Researcher: The starting design is a nanobody against an RNA-binding S4 domain-containing protein from Mycoplasmoidaceae.

Target: MNNSNQKNTVIVKIKSDYIELGKFLKFINVISTGGLSKPFLLENKVLVNNSLEQRRGRKLYDGDVINIKGKTYLLNNH

Nanobody: QVQLQESGGGLVQAGGSLRLSCAASGSISSNAQMGWYRQAPGKQREFVAISLVDLKIYAGSVKGRFTISRDNAKNTVYLQMNSLEPEDTAVYYCNVAQGPTRYWGQGTQVTVSA

Modelled complex:
């Protein structure tokens, strides 16, 4: 029984209740500065829970799944 | 707007199995994340399993023992729990994340006796 395609998922641990998407992009080193988050989101397909997201202020919570250029991240605040 | 109804909890001996079900009322996209969380007495609620399109992700403590599945036509998510251990004792919560909104069920108790 296939339990998941989890092998390619990066677990991202945070200590807060949430992180905004723009800060998340910097936290995982996809962008070098926060100012790059808006152009990055406009130019690149970023999915949060399989829905396109272009707002850098989008709050990400425990269990949210973020897909960026085919790479999958699971947010964990545990 | 979305209401979640869990079922299938109960008391089971260690090594046993349970199957949890959660039916969602209201409009749920096939792209919505559905999943299960649990909270044991005195502990923080923790992620157990999520299903998002073809992606299934499990907490390390349950991987290989629990299987999440879903039936989009029925707006229902399932958690098959095998090889249960006393440490799996918790209230299990169904969860749906759709767009910016997260919906929670009321929870179902699972108790695993030694």
């Amino acid at each position: 029984m296939n339990n998941s395609n989890q092998k390619n998922t990066v677990i991202v641990k945070i200590k807060s209740d949430y992180i905004e998407l723009g800060k998340f992009l910097k936290f995982i080193n996809v962008i070098s500065t926060g100012g790059l988050s808006k152009p990055f989101l406009l130019e690149n397909k970023v999915l949060v829970n399989n829905s396109l997201e272009q707002r850098r202020g989008r709050k990400l919570y425990d269990g949210d799944v973020i897909n960026i250029k085919g790479k999958t991240y699971l947010l964990n605040n545990h | 707007q979305v209401q979640l109804q869990e079922s299938g909890g109960g008391l089971v001996q260690a090594g046993g199995s349970l199957r949890l079900s959660c039916a969602a009322s209201g409009s749920i996209s096939s792209n919505a994340q559905m999943g299960w969380y649990r909270q044991a007495p005195g502990k923080q609620r923790e992620f157990v399993a999520i299903s998002l399109v073809d992606l299934k992700i499990y907490a390390g403590s349950v991987k290989g023992r629990f299987t999440i599945s879903r039936d989009n036509a029925k707006n229902t998510v399932y958690l098959q729990m095998n090889s249960l251990e006393p440490e799996d004792t918790a209230v299990y919560y169904c969860n749906v994340a759709q767009g910016p909104t997260r919906y929670w069920g009321q929870g179902t108790q699972v108790t695993v006796s030694a």

How does it sit?

Modeller: The structures and binding outcomes here all come from computation, not measurement. Numbering runs sequentially along each chain, without an antibody scheme. CDR1 reaches target Asn49, Asn50 and Gly63. CDR2 covers those asparagines, Val65, Leu74 and the target's N-terminal segment, while CDR3 meets its Arg58 and Asp64. Framework Tyr37 and Phe47 contact target Asp62 and Leu74, respectively.

Researcher: What does L52T+Y58Q do in CDR2?

Modeller: Leu52 packs against target Asn49, Asn50 and Val65; Tyr58 rests on target Ser4 and hydrogen-bonds through its backbone to Gln6. The design is predicted to bind more weakly, with no reliable pose. Smaller, polar side chains may sacrifice packing at either site.

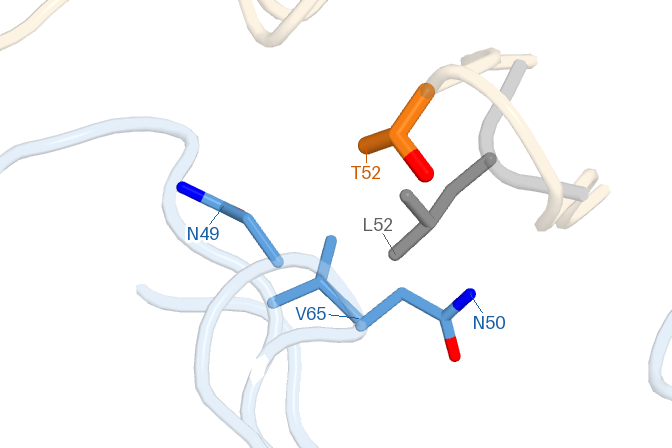
L52T beside target Asn49, Asn50 and Val65, with the old side chain gray, the new one orange and target residues blue. Dashes in these pictures mark polar contacts in a single prediction; a bond that most other predictions lack is treated as absent in the text.

Researcher: And D54N?

Modeller: Asp54 in CDR2 only grazes target Asn5. Predicted binding is essentially unchanged. Asn54 brushes target Asn3 and Ser4, and binder Arg102 gains a hydrogen bond to the target's Asp62 backbone. This peripheral charge seems dispensable.

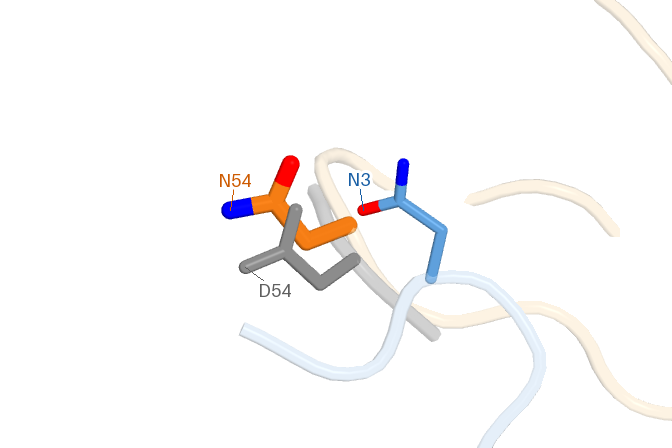
D54N with target Asn3.

Researcher: What about I57M+G99F?

Modeller: Ile57 in CDR2 lies against target Gln6 and Leu74, and the backbone of Gly99 in CDR3 hydrogen-bonds to target Arg58. The predicted effect is negative, and the placement becomes uncertain. Methionine may fit less snugly, or phenylalanine may crowd the loop.

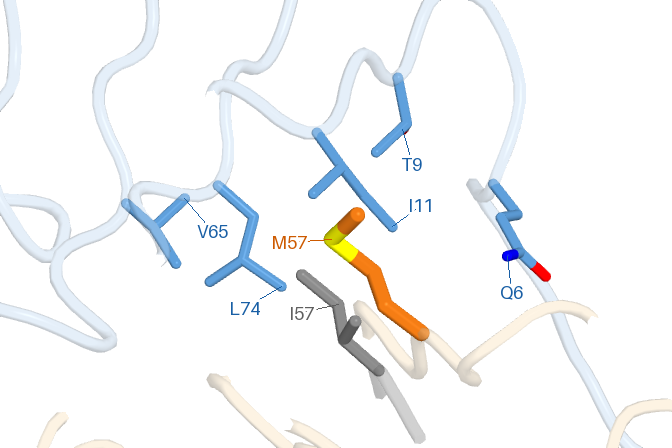
I57M with target Gln6, Thr9, Ile11, Val65 and Leu74.

Researcher: How does Q33E+Y58F fare?

Modeller: Gln33 in CDR1 packs on target Asn49 and hydrogen-bonds to it and the Gly63 backbone; Tyr58 contacts target Ser4 and Gln6. The pair is expected to hurt. No dependable pose emerges. Glutamate cannot donate hydrogen bonds and would sit near target Asp64, though the lost tyrosine hydroxyl could also matter.

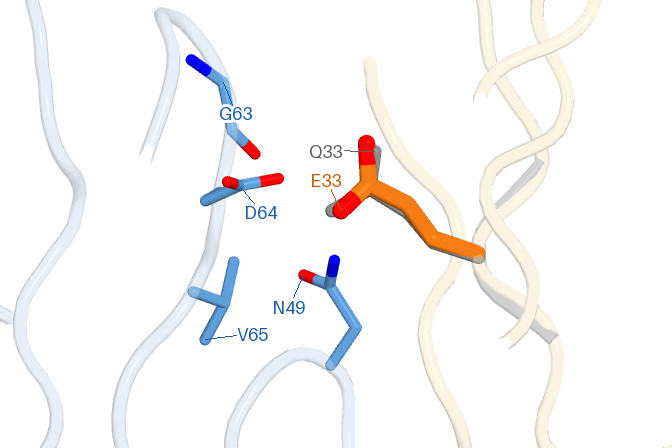
Q33E overlaid on the earlier pose, with target Asn49, Gly63, Asp64 and Val65.

Researcher: And K56L+R102E?

Modeller: Lys56 in CDR2 touches target Asn3 and bonds through its backbone to Ser4. Arg102 in CDR3 forms a salt bridge with target Asp64. These substitutions are expected to reduce affinity, leaving the pose unresolved. Turning that bridge into repulsion is a plausible cause, but K56L may contribute.

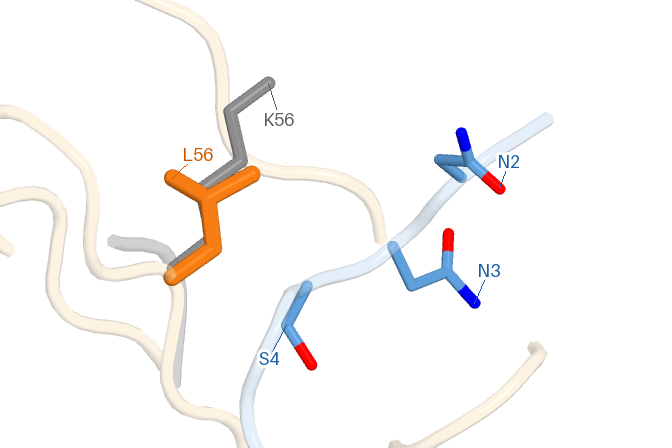
K56L overlaid on the earlier pose, with target Asn2, Asn3 and Ser4.

Researcher: What happens with R102Y?

Modeller: This replaces the same arginine that pairs with target Asp64. The design is predicted to bind more tightly and becomes the best design so far. Tyr102 hydrogen-bonds to target Arg58 and Asp64 and packs on Tyr61 and Asp64. Its ring and hydroxyl apparently outweigh the lost salt bridge, even as binder Gln33 loses its hydrogen bond to Asn49 and binder Lys56 leaves Asn3.

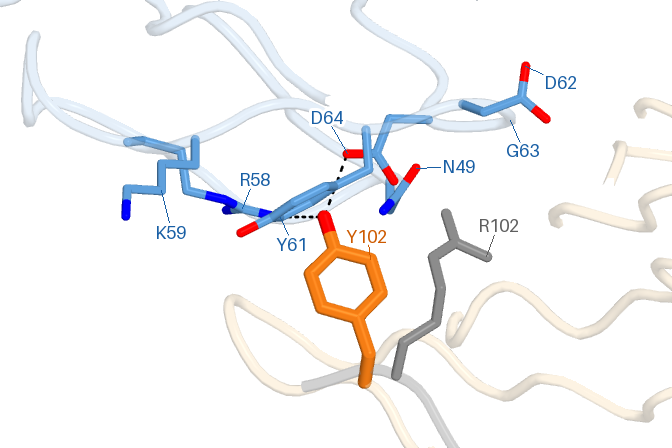
R102Y with target Asn49, Arg58, Lys59, Tyr61, Asp62, Gly63 and Asp64.

Researcher: Keeping Tyr102, what does D54E do?

Modeller: Asp54 makes only glancing contact with target Asn5. The predicted effect is neutral, so aspartate stays. Glu54 adds a backbone hydrogen bond to that asparagine, but its side chain probably matters little.

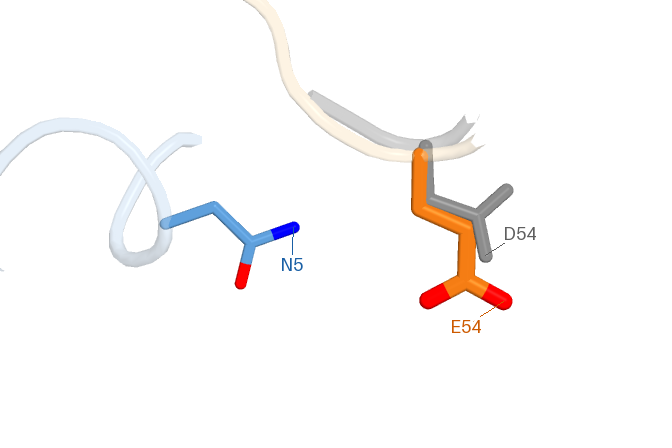
D54E with target Asn5.

Researcher: And L52F+P100E?

Modeller: Leu52 sits against target Asn49, Asn50 and Val65, while Pro100 in CDR3 skims target Arg55 and Arg58. The predicted effect is strongly negative, with no trustworthy pose. The ring may be too bulky, or removing proline may loosen CDR3.

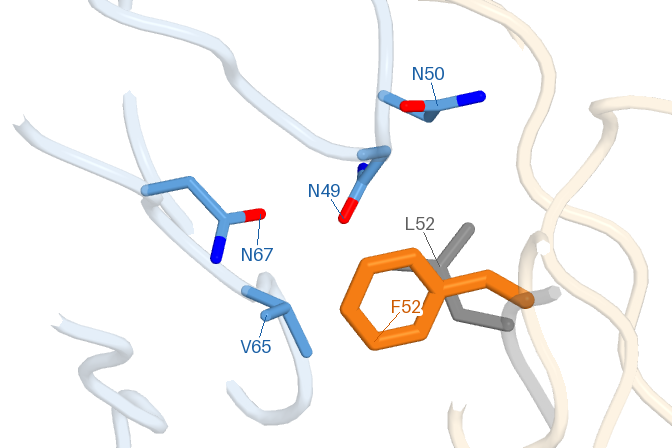
L52F with target Asn49, Asn50, Val65 and Asn67.

Researcher: What about I57T?

Modeller: Ile57 packs against target Gln6 and Leu74. Threonine is expected to reduce affinity sharply, and the binder finds no settled position. A shorter, polar side chain probably covers the hydrophobic Leu74 poorly.

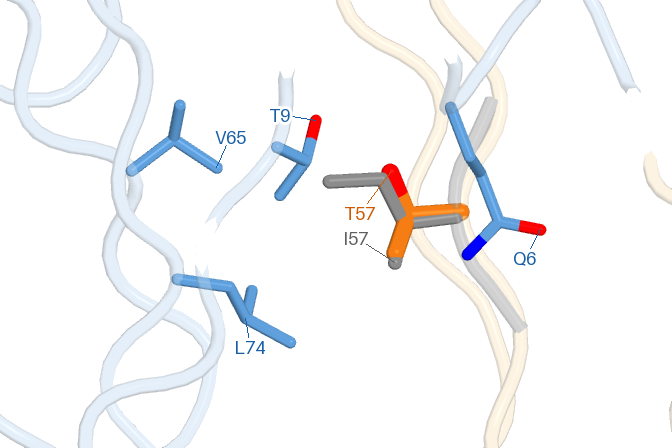
I57T overlaid on the earlier pose, with target Gln6, Thr9, Val65 and Leu74.

Researcher: And I57L?

Modeller: It replaces the same isoleucine against target Gln6 and Leu74. Predicted affinity holds about level, and Ile57 stays. Leucine keeps those contacts and reaches target Thr9, suggesting that size and hydrophobicity matter more than exact branching.

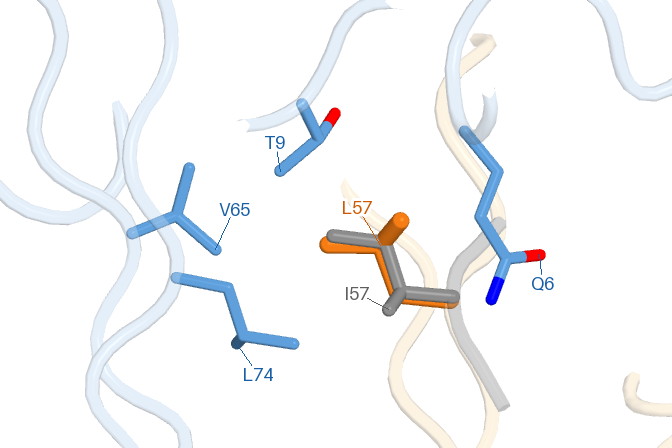
I57L with target Gln6, Thr9, Val65 and Leu74.

Researcher: What does G99Y do?

Modeller: Gly99 offers its backbone to target Arg58. This design is predicted to bind far more weakly and lacks a credible pose. As phenylalanine also appears here in a weaker prediction, the loop may lack room for a ring or need glycine's flexibility.

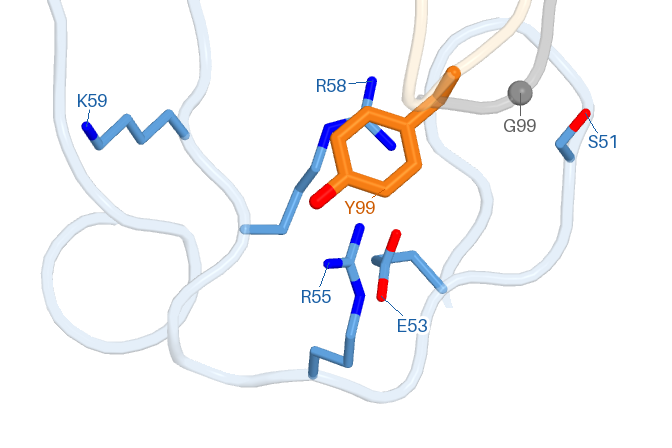
G99Y overlaid on the earlier pose, with target Ser51, Glu53, Arg55, Arg58 and Lys59.

Researcher: How about Y102E?

Modeller: Tyr102 engages target Arg58, Tyr61 and Asp64. The substitution is expected to hurt badly. The pose is uncertain, but glutamate likely gives up the ring's packing and repels Asp64.

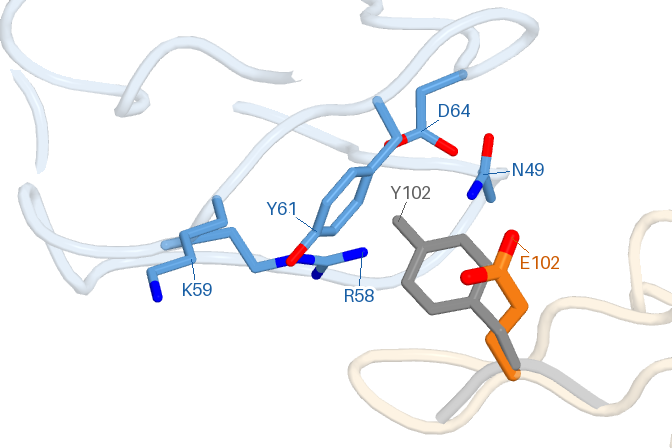
Y102E overlaid on the earlier pose, with target Asn49, Arg58, Lys59, Tyr61 and Asp64.

Researcher: And Q33K+V53D?

Modeller: Gln33 packs on target Asn49 and bonds to the Gly63 backbone; Val53 in CDR2 now hardly reaches target Asn50. The pair is expected to enhance affinity greatly, giving a new best design so far. Lys33 keeps glutamine's contacts and adds a salt bridge to target Asp64, while Asp53 hydrogen-bonds to target Asn50. Binder Asn31 gains a backbone bond to that asparagine, and Gly99 switches its own from target Arg58 to Ser51. Better polar pairing probably helps, though neither substitution is isolated.

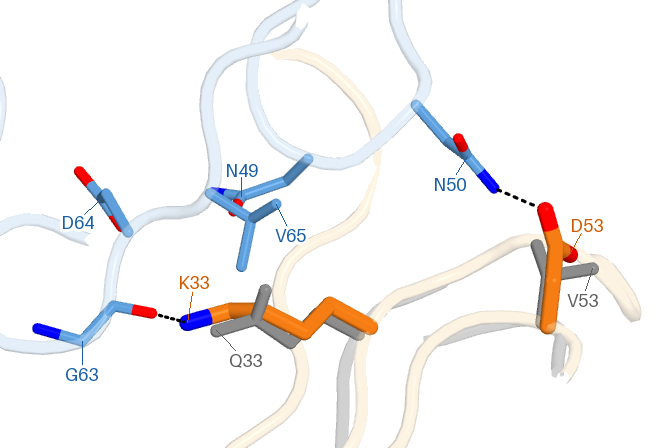
Q33K and V53D with target Asn49, Asn50, Gly63, Asp64 and Val65.

Researcher: Building on that, what about I50T+Y58H?

Modeller: Ile50 in CDR2 lightly touches target Gly63, Val65 and Leu74, and Tyr58 has its backbone bond to target Gln6. The predicted effect is positive, so both join the best design so far. Thr50 only grazes target Val65, and His58 only grazes Gln6. Binder Lys33 gains packing on Val65 but loses its salt bridge. These contacts do not readily explain the gain.

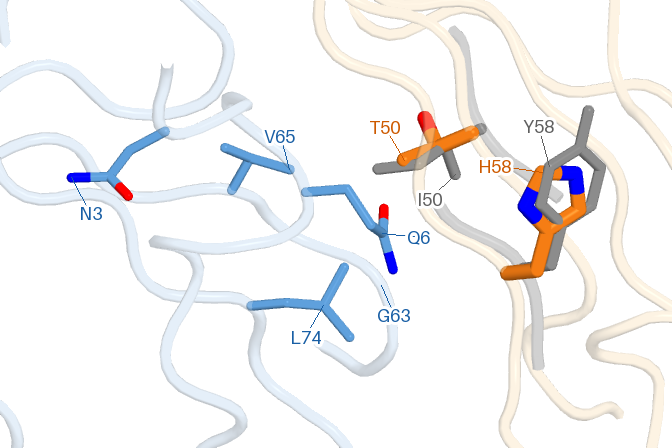
Y58H and I50T with target Asn3, Gln6, Gly63, Val65 and Leu74.

Researcher: What does L55F+I57V do?

Modeller: Leu55 in CDR2 rests on target Asn5, and Ile57 on target Gln6 and Leu74. The design is predicted to bind more weakly. Phe55 moves to target Thr9, Val65 and Thr72, while Val57 keeps only Leu74. Losing hold of the target's short N-terminal helix may be the cost.

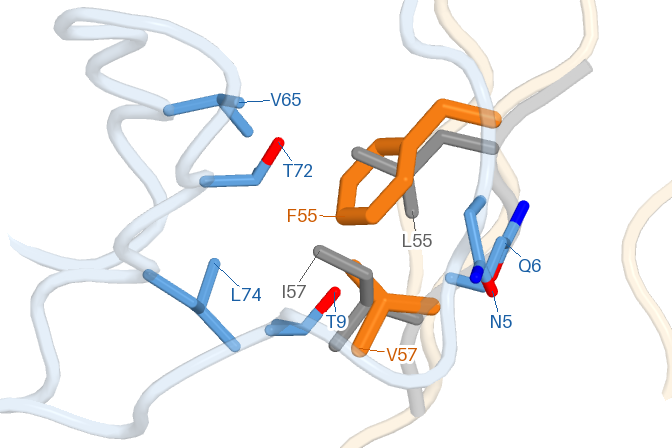
L55F and I57V with target Asn5, Gln6, Thr9, Val65, Thr72 and Leu74.

Researcher: And K33M+P100D?

Modeller: Lys33 packs on target Asn49, Asp64 and Val65 and bonds to the Gly63 backbone; Pro100 skims target Arg55 and Arg58. Together the substitutions are expected to hurt severely. Met33 retains only Asn49 and Val65, while Asp100 forms a salt bridge with target Arg55 and packs on Arg58. That bridge apparently cannot offset losing lysine's amine, proline's rigidity, or both.

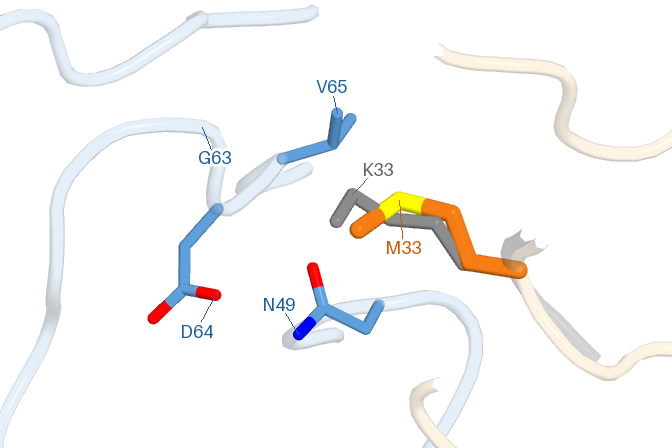
K33M with target Asn49, Gly63, Asp64 and Val65.

Researcher: Which design is best overall?

Modeller: The one carrying Q33K+I50T+V53D+Y58H+R102Y. It is predicted to bind far more tightly than the start, with a confidently modelled interface.

Its sequence: QVQLQESGGGLVQAGGSLRLSCAASGSISSNAKMGWYRQAPGKQREFVATSLDDLKIHAGSVKGRFTISRDNAKNTVYLQMNSLEPEDTAVYYCNVAQGPTYYWGQGTQVTVSA

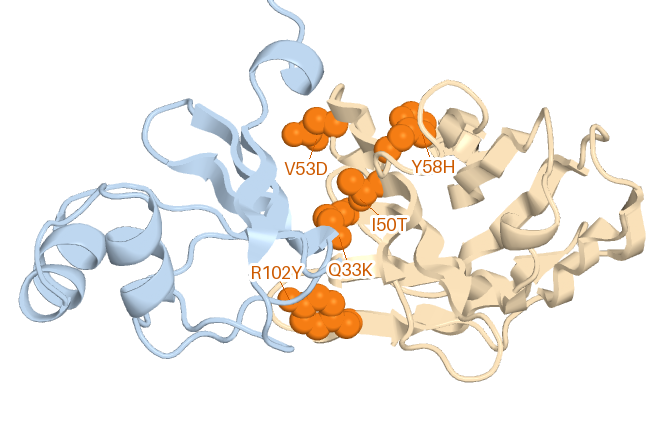
The whole final complex, with the target pale blue, the binder pale orange and side chains that differ from the start as orange spheres.

Researcher: What does this target want from a binder?

Modeller: The predictions favor tyrosine at binder position 102, offering a ring and hydroxyl to target Arg58, Tyr61 and Asp64, and isoleucine or leucine at 57 against target Gln6 and Leu74. They favor Lys33, a hydrogen-bond donor to target Gly63, together with Asp53 facing target Asn50. Thr50 and His58 are also favored as a pair. Binder Leu52 and Leu55 supply packing, framework Tyr37 and Phe47 hold the area around target Asp62, and position 54 tolerates similar polar residues.

They argue against glutamate at 102, threonine at 57 and an aromatic ring at 99. On weaker evidence from paired substitutions, they also discourage glutamate or methionine at 33, replacing Leu52 or Leu55, and trading Pro100 for an acidic residue.